# Side-chain requirements for antibody recognition of a loop site on cytidine deaminase

A surface built from loops presents a mixed chemical problem. At the site considered here, on a bacterial cytidine deaminase, nonpolar side chains lie among charged groups and exposed backbone. An antibody Fv must cover the former while compensating the latter for the water it displaces. All structures and binding outcomes described below come from computation rather than measurement.

Target sequence: MQQNEEIAMKLDQALVDAAIDLLEQRFPMAEGIAAALYTDDGQILTSVVFQPEWGGGGLCAETGAICEAVKLDKRITASVCVSRLSGDGPIMILTPCGICQERLFHWGESVEVATPTAQDARRWIAKTLGEVQPYYWAKAFKE

Starting Fv: VH: QVQLVQSGAEVKKPGASVKVSCKASGYTFTKHNIHWVRQAPGQGLEWMGYIKPKLGIAKYNEKFKGKATMTSDTSASTAYMELSSLRSDDTAVYYCARLDKDSGSLDYWGQGTTVTVSS VL: DIVMTQSPSTLSASVGDRVTITCKASQSIINFLAWYQQKPGKAPKLLISDASILQSGVPSRFSGSGSGTEFTLTISSLQPDDFATYFCQQYLPLPFTFGQGTKLEIK

Binder residues are marked HC (heavy chain) or LC (light chain), and numbering runs sequentially along each chain. Each variant is compared with the baseline, the best design up to that point.

## CDR-H3 and CDR-L1 at the target's Q119–R122 loop

Once HC S103T is introduced, the Fv is predicted to bind neither more tightly nor more weakly. Serine and threonine both hydrogen-bond to target R122 through their backbone, which probably explains why an added methyl group matters little. The starting design remains the baseline.

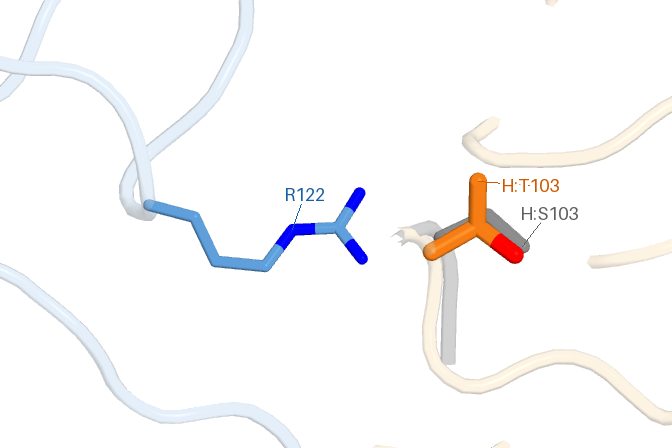
HC S103T beside target R122, with the old side chain in gray, the new one in orange and the target in blue. Here and below, any dashes link polar atoms that lie close in one sampled model; some don't hold up in repeat predictions, and the text doesn't count them.

In a word, the predicted binding of LC N31Q is better. Asparagine hydrogen-bonds to the backbone of target Q119, whereas glutamine rests against target D120 and hydrogen-bonds both to it and to the backbone of A121. The extra methylene appears to bring the same amide within reach of more suitable partners. This mutation enters the baseline.

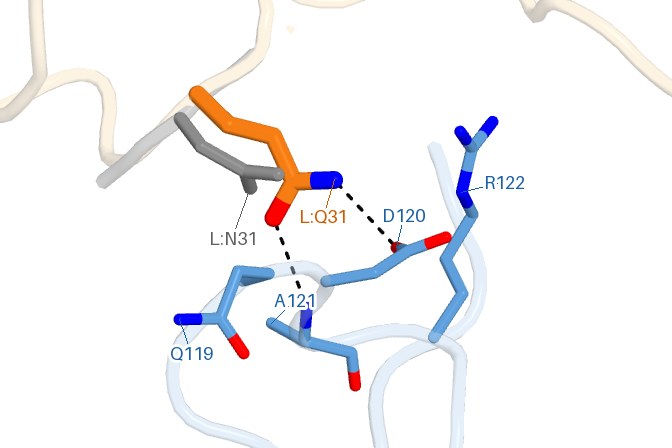
LC N31Q with target Q119, D120, A121 and R122.

Introducing LC Q31D decreases the computed affinity. No reliable bound geometry emerges, so the cause can only be inferred: aspartate is shorter than glutamine, lacks its hydrogen-bond donor and would place a negative charge near target D120.

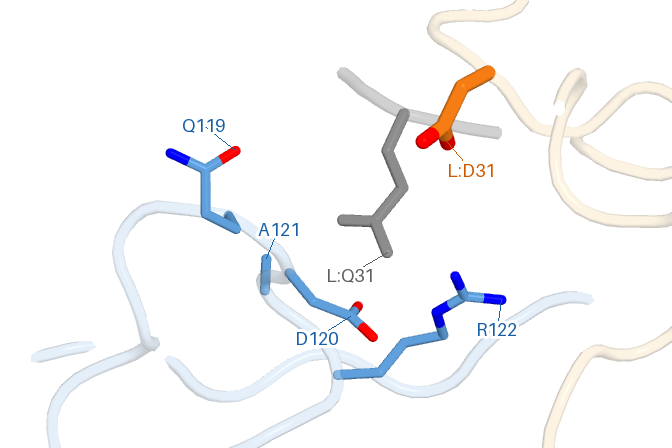
LC Q31D beside the target loop from Q119 to R122.

The model suggests that LC Q31Y severely hinders recognition of the target. Its contacts cannot be assigned with confidence, but a rigid aromatic ring is unlikely to reproduce the fit of a flexible amide against target D120 and A121. The baseline keeps glutamine.

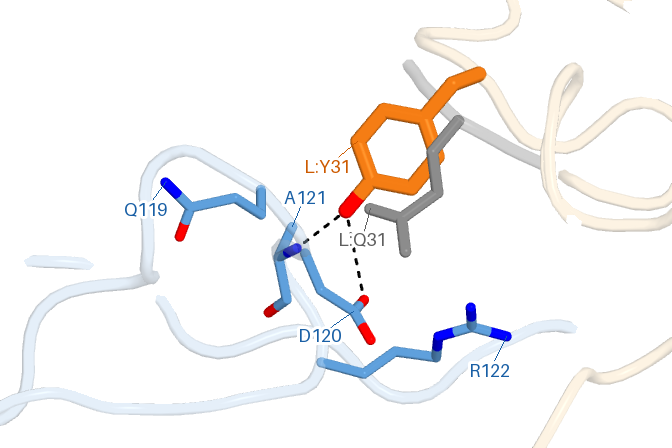
LC Q31Y beside the target loop from Q119 to R122.

## CDR-H2 around target M29 and D88

HC K59V amounts to a predicted loss for binding. Lysine donates a hydrogen bond to the backbone of target M29, which the short, nonpolar side chain of valine could not do. The variant yields no dependable structure to confirm this explanation, and lysine is retained.

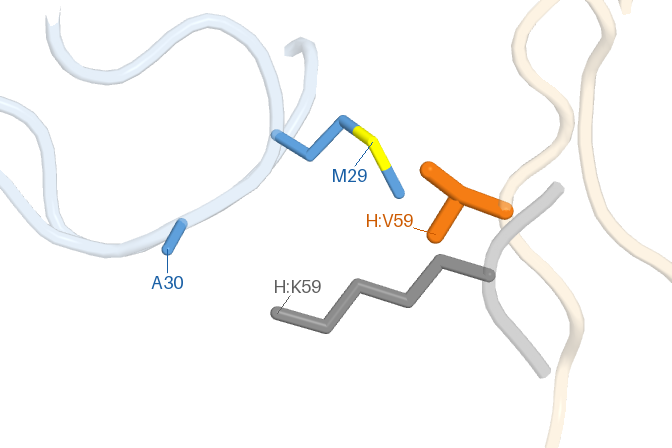
HC K59V with target M29 and A30.

With HC Y50R in place, the Fv is expected to be a much weaker binder. Tyrosine lies across target M29, G87 and D88 and hydrogen-bonds to the D88 backbone. Arginine might seem a natural partner for that aspartate, yet it gives no well-defined complex. A flexible cation apparently cannot replace the broad face of the ring, and the mutation is dropped.

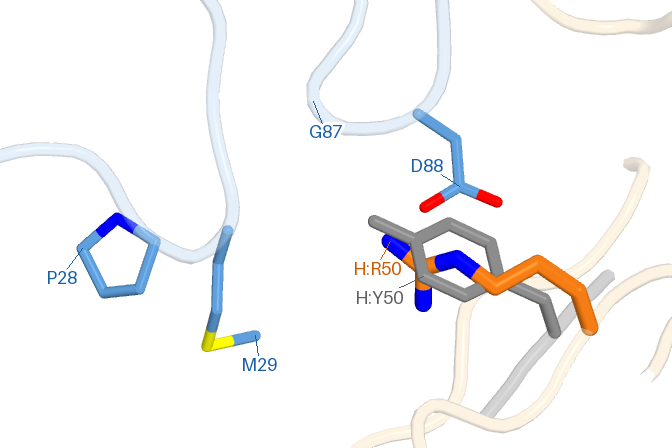
HC Y50R with target P28, M29, G87 and D88.

## CDR-L3 on the nonpolar patch

The prediction for LC L92E is, in short, far worse. Leucine sits in a patch formed by target L85, P90 and M92. Although the variant's binding mode is uncertain, a carboxylate in that position would probably shed water without gaining a polar partner.

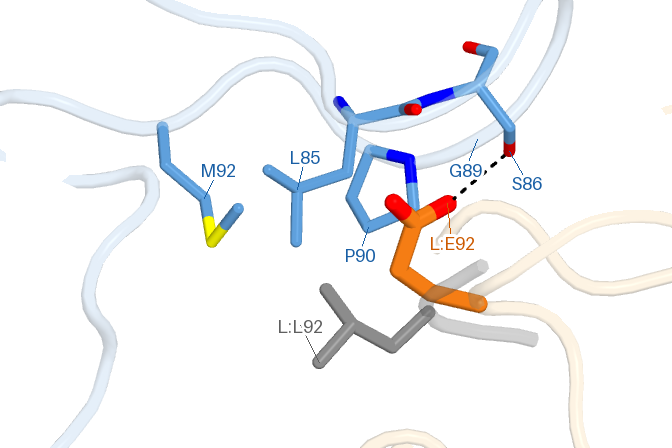
LC L92E with target L85, S86, G89, P90 and M92.

Introducing LC L92I lowers the modelled affinity. Isoleucine still meets target L85 and M92, and its backbone gains a hydrogen bond to target S86, but the contact with P90 is lost. Since the two side chains are isomers, shape appears to matter alongside hydrophobicity. Leucine stays.

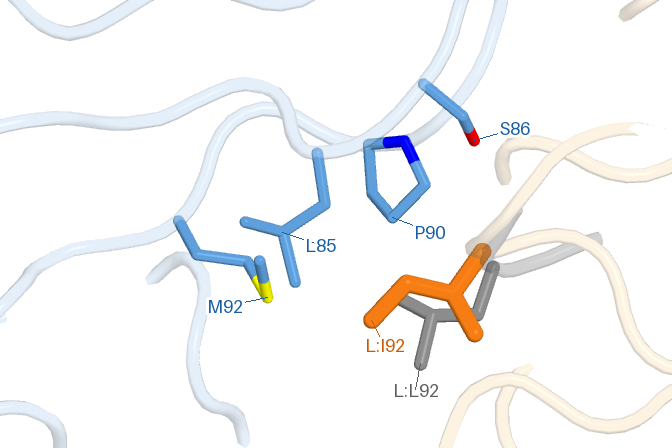
LC L92I with target L85, S86, P90 and M92.

## Around target R122 and the D88–P90 segment

According to the model, HC D102A has no appreciable effect on recognition. Aspartate forms a backbone hydrogen bond to target R122, whereas alanine only grazes that residue. Neither the bond nor the carboxylate seems to contribute much on balance, and the baseline is unchanged.

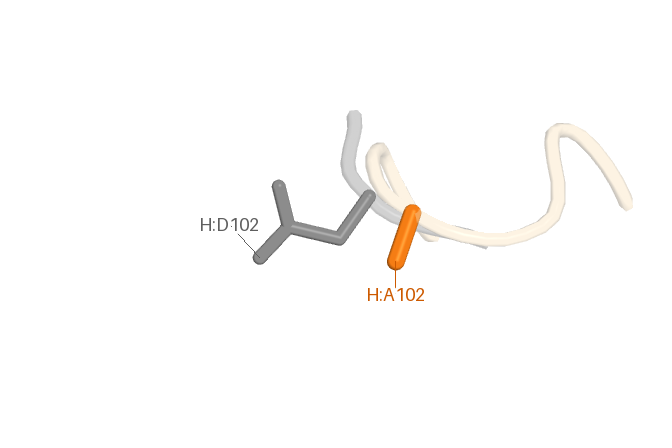
HC D102A, with no target residue near enough to be drawn.

HC N33H represents a large predicted loss for binding. Asparagine nestles against target D88 and hydrogen-bonds to it, as does the nearby HC H35. The variant cannot be placed reliably on the target, but an imidazole may be too bulky for this position, or may point its donor the wrong way. Asparagine is kept.

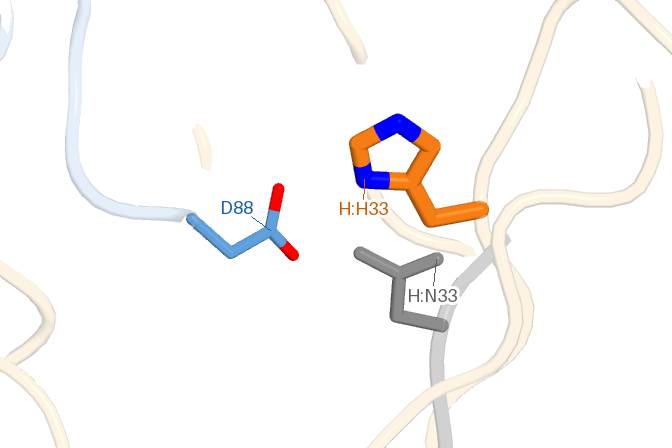
HC N33H with target D88.

Once LC Y91F is made, computed binding is about as tight as before. Tyrosine is only in marginal contact with target G89 and P90, and phenylalanine brushes these residues and R122. Elsewhere, LC Q31 loses its packing against target D120 and its hydrogen bond to the A121 backbone. The contacts do not explain why this carries no evident cost. The mutation is not adopted.

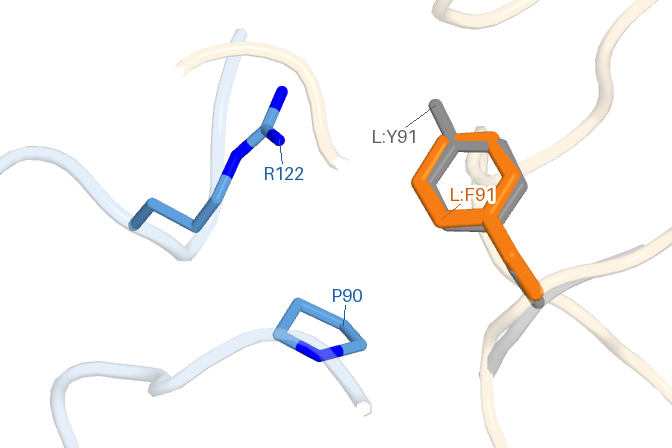
LC Y91F with target P90 and R122.

## The surfaces around target M29 and L85

In a word, the predicted effect of HC K52N is neutral. Both side chains lean on target M29, while HC L55 shifts from target P28 to M29. The contact seems to require neither the length nor the charge of lysine, and the baseline stands.

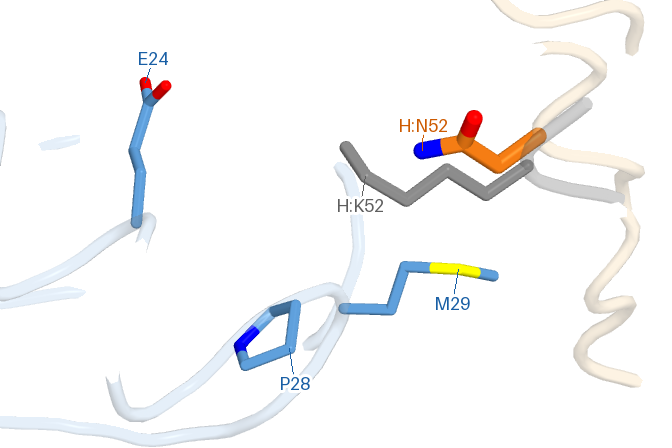
HC K52N with target E24, P28 and M29.

Introducing LC P93M greatly increases the predicted affinity. Proline scarcely reaches target S86, whereas methionine settles against target L85, extending the nonpolar contact made by LC L92. HC Y50 loses its hydrogen bond to the backbone of target D88, but the added burial plausibly outweighs this, and removing proline may also relax the loop. The mutation joins LC N31Q in the baseline.

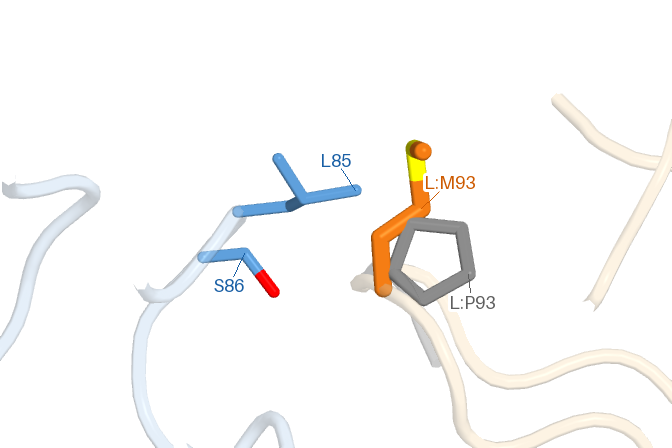
LC P93M with target L85 and S86.

The model suggests that HC I57K enhances recognition. Isoleucine and lysine both lie against target M29, so the contacts alone do not explain the gain. One possibility is that the methylenes of lysine preserve the packing while its amine favors a position open to water. This mutation is also carried forward.

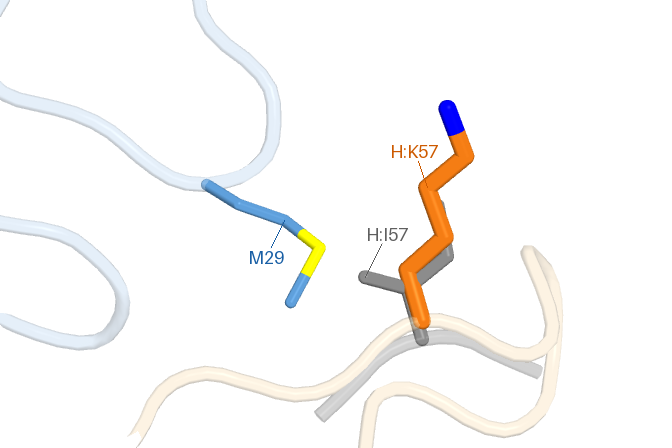
HC I57K with target M29.

## CDR-H3 and CDR-L1 beside target R122

HC D102Y is predicted to be of little consequence for binding. Tyrosine keeps the backbone hydrogen bond that aspartate makes to target R122. Together with the alanine variant, this suggests that the side chain lies largely outside the interface. The baseline retains aspartate.

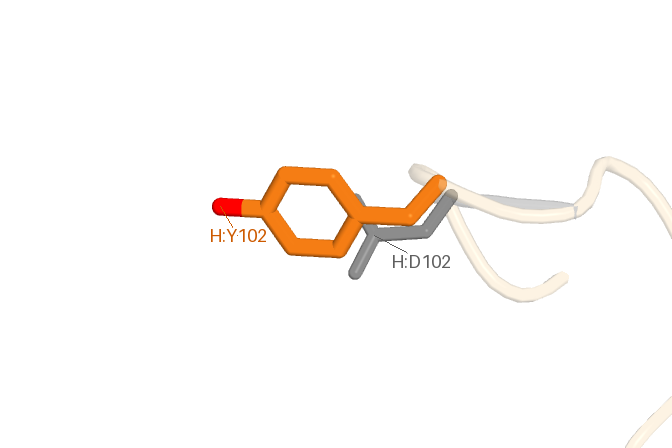
HC D102Y, with no target residue close enough to appear.

Once LC F32T is introduced, the Fv becomes a far weaker binder in the model. Phenylalanine spans target P90, M92, A121 and R122, but threonine reaches only P90, and LC Q31 also loses its interactions with target D120 and A121. New packing of LC Y91 against target P90 and of LC F96 against target G89 does not compensate. The ring, which is retained, probably both bridges the target loops and helps position the neighboring glutamine.

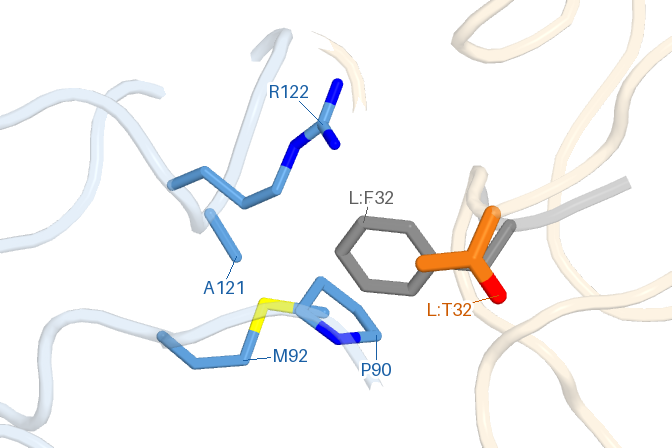
LC F32T with target P90, M92, A121 and R122.

## The interface as a whole

The best design combines LC N31Q, LC P93M and HC I57K. It is predicted to bind far better than the starting Fv, and its interface is modelled with confidence.

Final Fv: VH: QVQLVQSGAEVKKPGASVKVSCKASGYTFTKHNIHWVRQAPGQGLEWMGYIKPKLGKAKYNEKFKGKATMTSDTSASTAYMELSSLRSDDTAVYYCARLDKDSGSLDYWGQGTTVTVSS VL: DIVMTQSPSTLSASVGDRVTITCKASQSIIQFLAWYQQKPGKAPKLLISDASILQSGVPSRFSGSGSGTEFTLTISSLQPDDFATYFCQQYLMLPFTFGQGTKLEIK

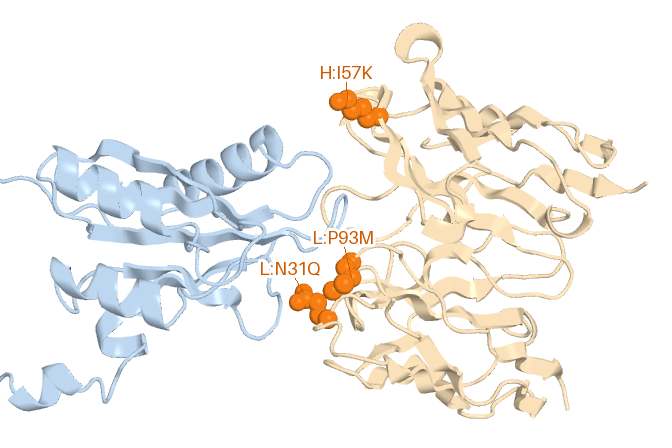
The final complex, with the target in pale blue, the binder in pale orange and the side chains that differ from the start as orange spheres.

The predictions favor a binder that surrounds target D88 with hydrogen-bonding partners, a compact amide at HC 33 and histidine at HC 35, alongside tyrosine at HC 50. Over target L85, P90 and M92 they favor well-fitted nonpolar side chains: leucine at LC 92, methionine at LC 93 and phenylalanine at LC 32. Target D120 and A121 suit a long, neutral amide at LC 31, and target M29 suits lysines at HC 57 and HC 59.

HC 52, HC 102, HC 103 and LC 91 tolerate the mutations examined. The changes to avoid, by these predictions, are acidic residues at LC 31 or LC 92, rings in place of the amides at LC 31 and HC 33, β-branched replacements at LC 92 or HC 59, and loss of the aromatic faces at HC 50 and LC 32.